# Designing a minibinder for a bacterial HEPN domain protein

The chemical problem here is to fit helices against a surface that mixes exposed hydrophobic side chains, loop backbone, histidines and charged groups. The target is the bacterial pEK499-p136 HEPN domain-containing protein, and the binder has 87 residues. All structures and binding outcomes here are computed, not measured.

Target sequence: MGENYLITDGFVEAVSSFETLSDSLKQIPFDPYRWKWAILAMHSGLQGMMILALQGLHGLHVLKKEDAKRWLDAHENGGPYPTDLQLDGFLSLYKKIKGELMIMYVDSKKFTPKGTEGDSIKFLNRLRNEYVHFTPRVWAFELVGLPDIFMDCQNIAEFLAWQSGNVFWRESSLKKRIKNAFSLSRSSLLKLREKYENG

Starting binder: SKKEDKEYYFRLAKSELEFQLKIIQADGKVSKEERELAFEKAVRIVKKLKKDPELKESFYKLLKKYQKKAGKEGKKLIDELLKIVEN

Predicted complex (target, then binder):
Amino acid sequence: MGENYLITDGFVEAVSSFETLSDSLKQIPFDPYRWKWAILAMHSGLQGMMILALQGLHGLHVLKKEDAKRWLDAHENGGPYPTDLQLDGFLSLYKKIKGELMIMYVDSKKFTPKGTEGDSIKFLNRLRNEYVHFTPRVWAFELVGLPDIFMDCQNIAEFLAWQSGNVFWRESSLKKRIKNAFSLSRSSLLKLREKYENG
Amino acid sequence: SKKEDKEYYFRLAKSELEFQLKIIQADGKVSKEERELAFEKAVRIVKKLKKDPELKESFYKLLKKYQKKAGKEGKKLIDELLKIVEN
Repeated sequence: MGENYLITDGFVEAVSSFETLSDSLKQIPFDPYRWKWAILAMHSGLQGMMILALQGLHGLHVLKKEDAKRWLDAHENGGPYPTDLQLDGFLSLYKKIKGELMIMYVDSKKFTPKGTEGDSIKFLNRLRNEYVHFTPRVWAFELVGLPDIFMDCQNIAEFLAWQSGNVFWRESSLKKRIKNAFSLSRSSLLKLREKYENG
Repeated sequence: SKKEDKEYYFRLAKSELEFQLKIIQADGKVSKEERELAFEKAVRIVKKLKKDPELKESFYKLLKKYQKKAGKEGKKLIDELLKIVEN
């Protein structure tokens, strides 16, 4: 592989996103503007984990249903495959990980929210959208409770990674890296929660 | 509707199994590790879904189709999947 190319896939992108998250969270006590990058990294990493858990081998589960049906029609009829397939949106992927697409394998599991995870992932998505749109206005969001929102989102990611039975970790180095990133992020989030609750 | 959702799920499951079988049948074109992973996934799909009689029959037909195409090692693996469907 030449030095002029970056070779990437869904596993390394998800791992890299969670490593960026842990790095960003560690810097927040010194620079609160690192919250932006933590939000973007969590959103990207969680989206990646949902895709990895849903995608099977050929990715139909991560597409809009109409596009997956068009592909199936072409496949079954021997016709040309569509070339304009659309990935489902972030919250649509979240809906899917709670549903039957997650239990197509023996011993696989769908995500069952416990308390606040559904609200937290929707709030994360809203914050990510505010940053990505770069609205030219003064705006603010409250930091109290944000560490709990992030811990909920990480609980979803860890369920997908370890418990769902739908993510097949083939490279032990990537598995070790993301496990370490999860641990570091949780440590940082607990410290931030204590800081904000005591301040 | 629930009938439409079940039919959609059925089409997805059949397509997923077929994808694994294409890998399993391809003696010499894929690595041993790729074939073993595809077999693991196929086993998990078949074990989960064979309890539905319509899916069981479709799986049986699909397995036979790909067994005819497969090389020696692929035929052995597909024979194991057939045993799982039948039991």

Binder helix 1 runs along target residues G56 to E76, while helix 2 faces the target loops carrying I103 to V106, F168 and R170. Each round mutates the template, the best binder so far, and is compared with it.

## Round 1: L12H+E18G

In helix 1, L12 rests against target L60 and H61, and E18 hydrogen-bonds to target H75. What L12H+E18G does to predicted binding is weaken it. The variant has no reliable pose, so its contacts are unknown. A more polar residue at 12 and a helix-loosening glycine at 18 could each contribute.

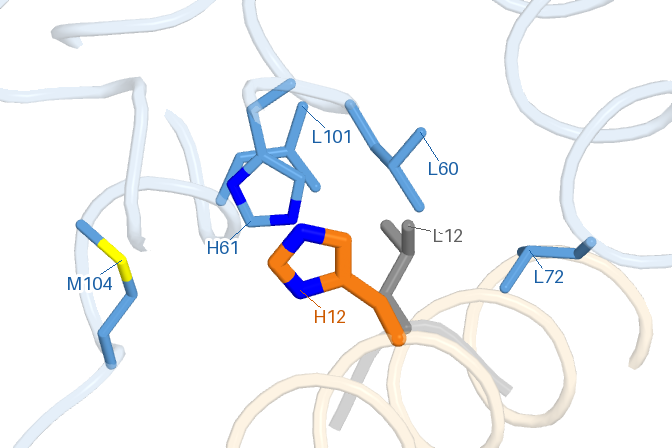
L12H near target L60, H61 and L72, with the old side chain gray, the new one orange and target residues blue. These views use one predicted model apiece and draw its polar contacts as dashes; the text counts only contacts that most of the models share.

## Round 2: L12G+S15Q+R44W

L12 meets target L60 and H61, and S15 hydrogen-bonds to target H58. In helix 2, R44 lies against target Y105, V106 and F168, hydrogen-bonding to the V106 and G165 backbone. The predicted binding verdict is much worse. Again no dependable pose emerges. Glycine strips away leucine's packing surface, though the other mutations may share the blame.

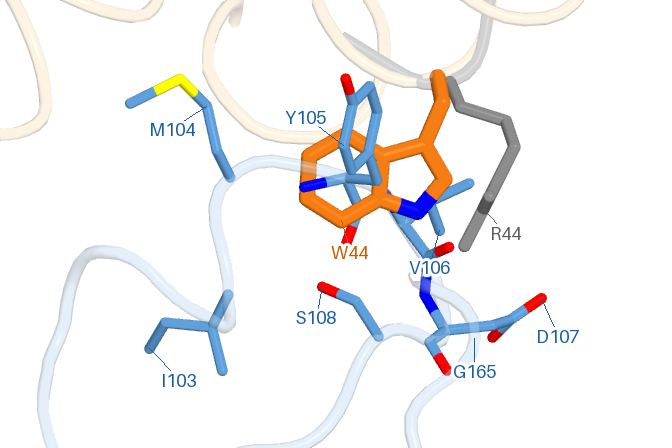
R44W near target Y105, V106 and G165, with the variant laid onto the earlier design's pose.

## Round 3: E33R+R44F+L49I

R44 holds the target's V106 loop, while its helix 2 neighbors E33 and L49 graze target R170 and M104, respectively. With these mutations, the binder is predicted to bind about as before. F44 covers target I103 through V106 without arginine's hydrogen bonds, R33 and I49 make no lasting contact, and binder L37 and K41 lose their packing. New aromatic contact may offset the losses. The starting binder remains the template.

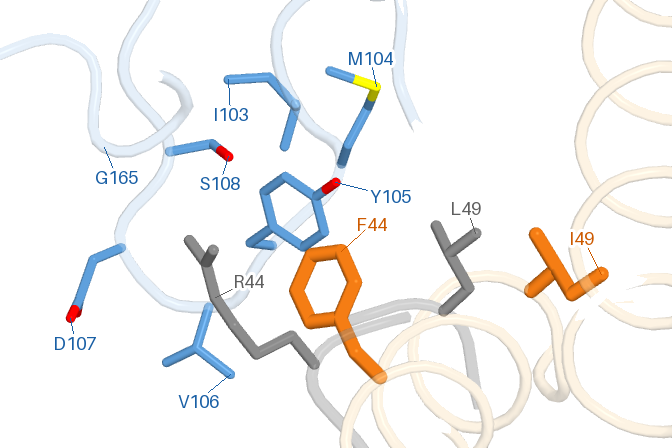
R44F and L49I beside the target stretch from I103 to S108.

## Round 4: S15A+Q20M+K41M

S15 hydrogen-bonds to target H58, Q20 touches target L57, and K41 lies against target L57 and F168. The effect on predicted binding is a large strengthening, and this becomes the template.

Both methionines keep the old contacts and reach target Y105, while A15 only brushes target H58 and L72. The binder's L12 backbone now hydrogen-bonds to H58, E16 leans on that histidine, and F19 reaches target W71. Flexible nonpolar chains probably suit this hydrophobic patch better than an amide and a charge, although no single mutation can be credited.

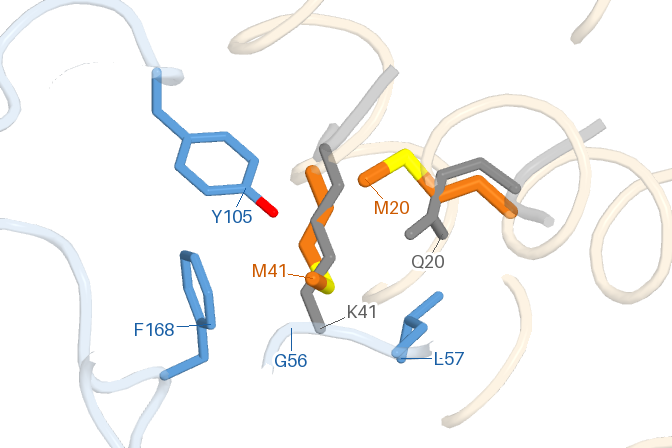
K41M and Q20M around target L57, Y105 and F168.

## Round 5: L12F+K47M

L12 sits among target L60, H61 and L72, and K47 in helix 2 touches target V106. The computed verdict on binding is worse. M47 keeps its contact, and F12 extends to target A68 and L101. However, binder D5 loses its salt bridge to target K65, and binder Y8 leaves K65 and L72. The larger ring may displace the start of helix 1.

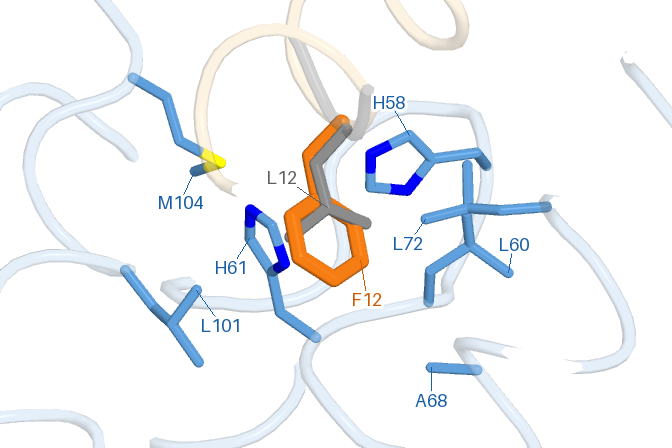
L12F among target L60, H61, A68, L72 and L101.

## Round 6: F19A+I45S

F19 in helix 1 contacts target L57, H58 and W71, and I45 in helix 2 contacts target Y105. The mutated binder is expected to bind more readily and becomes the template. A19 retains only L57, S45 still meets Y105, and binder M20 leaves Y105. The contacts do not explain the gain, but bulk appears dispensable at these positions.

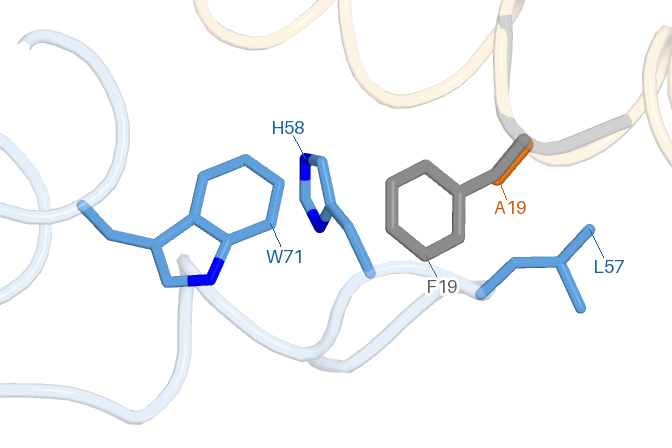
F19A beside target L57, H58 and W71.

## Round 7: Y9Q+L12N+E40A

Y9 in helix 1 lies against target E100 and L101, L12 against target L60, H61 and L72, and E40 in helix 2 skims target F168. What these mutations do to modelled binding is weaken it. N12 adds hydrogen bonds to target H58 and H61 but loses L72. Q9 hardly reaches its partners, A40 has none, and binder L37 leaves F168. The new hydrogen bonds probably fail to repay the lost packing.

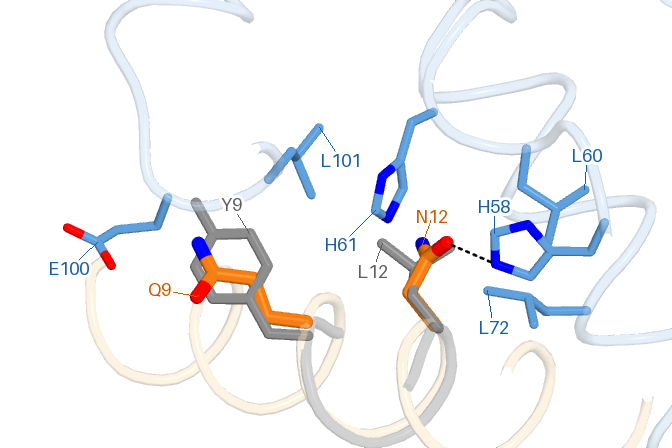
L12N and Y9Q near target H58, H61, E100 and L101.

## Round 8: A19E+E40I

A19 touches target L57, and E40 has only glancing contact with target F168. The predicted verdict is steady binding, so the template stays. E19 adds contact with target H58, while I40 finds no stable partner. Both positions seem to tolerate quite different chemistry.

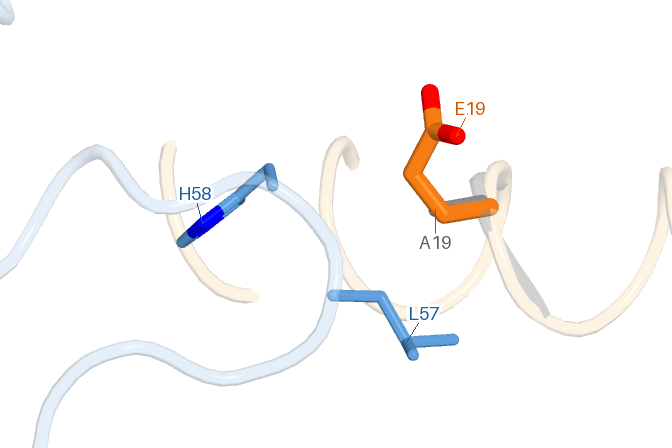
A19E beside target L57 and H58.

## Round 9: L12K+R44N

L12 nestles among target L60, H61 and L72, its backbone bonded to target H58. R44 meets target Y105 and F168 and shares a backbone hydrogen bond with target V106. So mutated, the binder is predicted to bind far less readily.

K12 loses L72 and the H58 bond, N44 keeps only Y105, and binder Y9 leaves target E100 and L101. Binder E16 gains a hydrogen bond to target H61, but loosening both helices at once probably outweighs it.

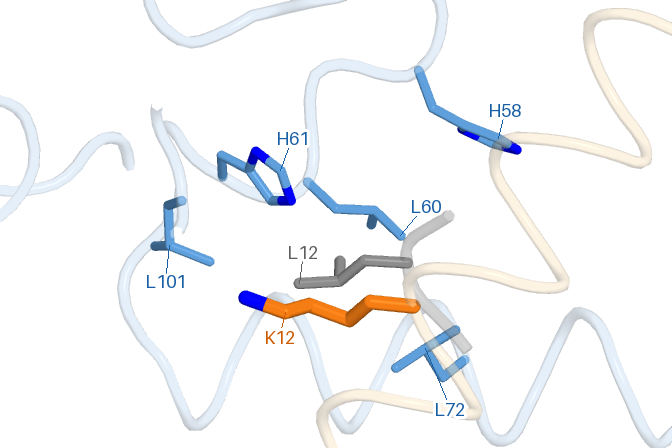
L12K among target H58, L60, H61 and L72.

## Round 10: L37I+M41V+R44Q

Along helix 2, L37 touches target F168 and R170, M41 touches target L57, Y105 and F168, and R44 spans target Y105, V106 and F168. The effect on predicted binding is to weaken it. I37 keeps only R170, V41 and Q44 keep only Y105, and binder K48 loses target I103. All three positions give up F168, suggesting that the replacements lack the necessary reach.

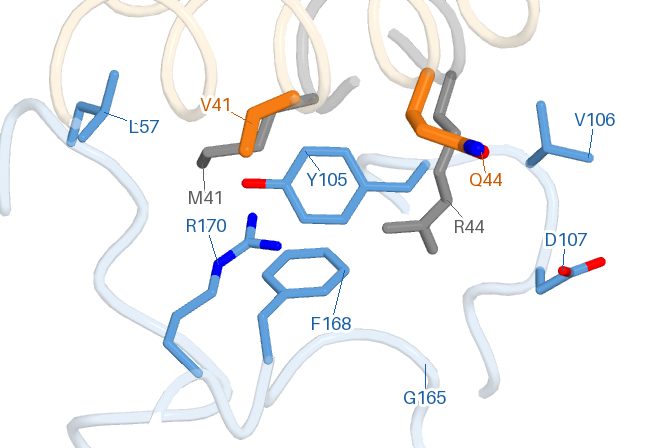
R44Q and M41V near target L57, Y105, V106 and F168.

## Round 11: R44K+L49N

R44 lies against target Y105 and F168 with its backbone bonded to target V106, while L49 has no regular partner. The computed binding verdict is improved, making this the template.

K44 preserves those interactions and also packs against V106, and N49 grazes target M104. Binder E16 trades a hydrogen bond to the target H58 backbone for one to Y105, binder I23 reaches target L57, and binder M41 leaves Y105. Lysine's long, slim chain may fit the loop well, though N49 could also contribute.

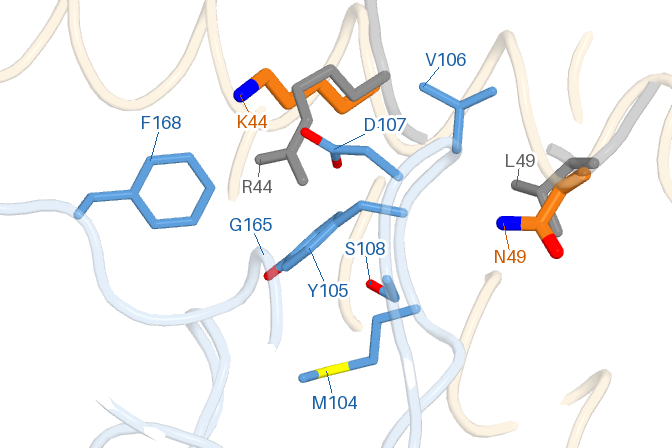
R44K and L49N near target M104, Y105, V106 and F168.

## Round 12: D5V+K48D

D5 in helix 1 forms a salt bridge with target K65. K48 in helix 2 stretches along target I103 to V106 and hydrogen-bonds to the I103 backbone. This variant is expected to bind far less readily. V5 scarcely reaches K65, D48 loses the loop, and binder E16 loses target G56 and its bond to the L57 backbone. Valine cannot pair with a charge, and short, acidic aspartate cannot donate lysine's hydrogen bond, so both losses plausibly matter.

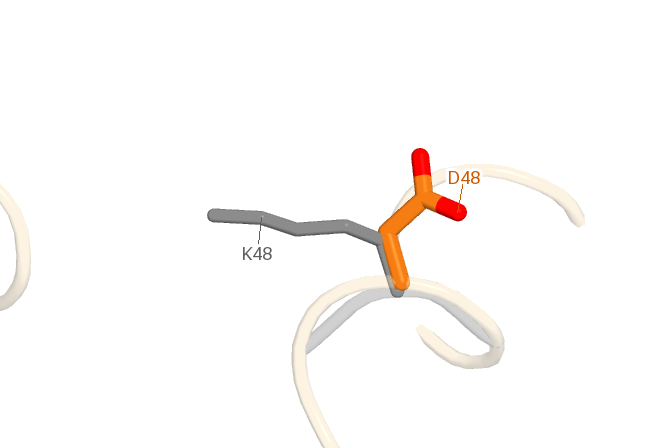
K48D with the old binder laid onto the new pose, where no target residue is close enough to be drawn.

## Round 13: A19F+M20Q+S45F

A19 and M20 touch target L57, and S45 touches target Y105. What these mutations do to predicted binding is leave it about as is, and the template stays. F19 regains target H58 and W71, Q20 keeps L57, and F45 adds target M104. Meanwhile binder E16 loses Y105 and binder Y9 loses target E100, so gains and losses may cancel.

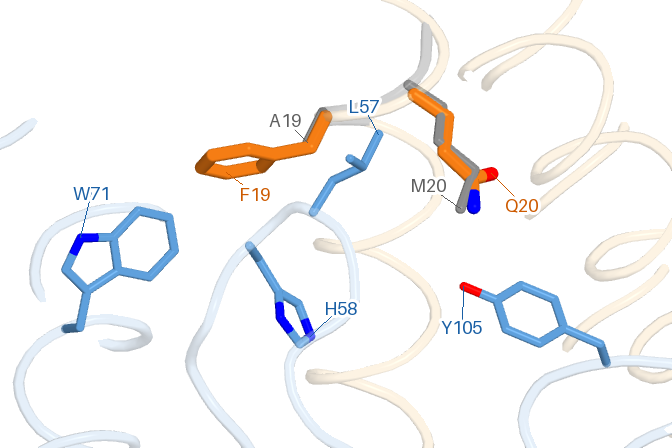
A19F and M20Q near target L57, H58, W71 and Y105.

## Round 14: R11L+L12Y+E16M

In helix 1, R11 touches target L72 and forms salt bridges with target D73 and E76. L12 occupies the target's L60, H61 and L72 pocket, and E16 hydrogen-bonds to target Y105 and the L57 backbone. The modelled binding verdict is worse.

L11 and M16 still pack but lack those polar links. Y12 reaches target A68 and L101, as phenylalanine did, and binder Y8 again leaves target K65. A new salt bridge from binder E4 to target K69 apparently cannot compensate.

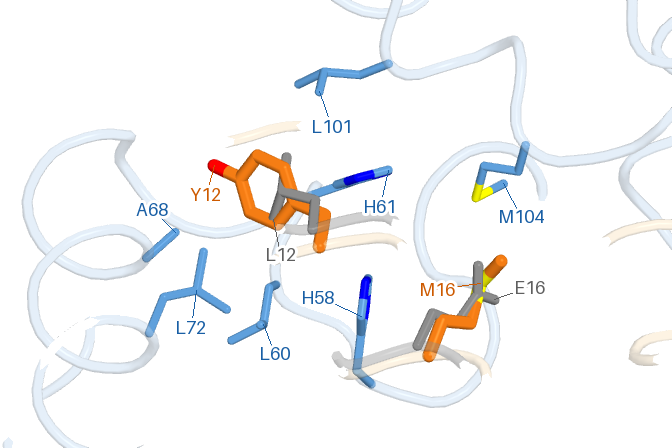
L12Y and E16M near target H58, L60, H61, A68 and M104.

## Round 15: R11W+A19G

R11 pairs with target D73 and E76, and A19 touches target L57. With these mutations, the binder is predicted to bind less readily. W11 lies against target L72, D73 and E76 and hydrogen-bonds to E76, but forms no salt bridge. G19 makes only faint contact, and binder E16 loses its bond to target Y105. The missing charge, glycine's flexibility, or both may be responsible.

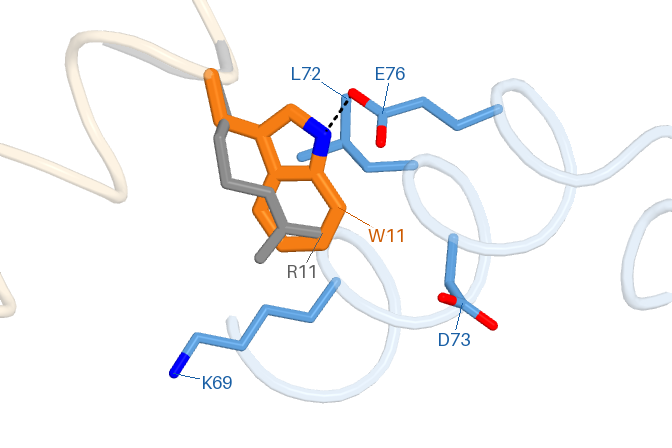
R11W beside target K69, L72, D73 and E76.

## What this target wants

The best design is the round 11 template, carrying S15A+F19A+Q20M+K41M+R44K+I45S+L49N. It has a confidently modelled interface and is predicted to bind far better than the starting binder.

Final binder: SKKEDKEYYFRLAKAELEAMLKIIQADGKVSKEERELAFEMAVKSVKKNKKDPELKESFYKLLKKYQKKAGKEGKKLIDELLKIVEN

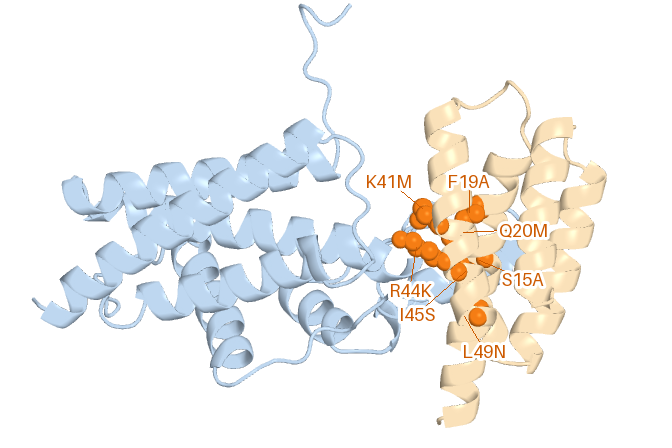
The final complex, with the target pale blue, the binder pale orange and the side chains that differ from the start as orange spheres.

On binder helix 1, the predictions favor leucine at 12, against target L60, H61 and L72. Every variant replacing it fares worse, though always with other mutations present. Around it, they favor D5 opposite target K65, R11 opposite target D73 and E76, and E16 bonded to target Y105 and the L57 backbone, with Y8 and Y9 supplying aromatic packing. Alanine at 15 and methionine at 20 accompany the largest predicted gain.

On helix 2, they favor long, flexible side chains: methionine at 41 against target L57 and F168, and lysines at 44 and 48 along the target's I103 to V106 loop. Phenylalanine at 44 appears tolerated, and positions 19, 40 and 45 look permissive, with no clear reward for bulk.

The predictions argue against glycine in helix 1, aromatic or polar replacements at 12, shorter side chains at 41, amides at 44, aspartate at 48, and trading charged partners for hydrophobic contact.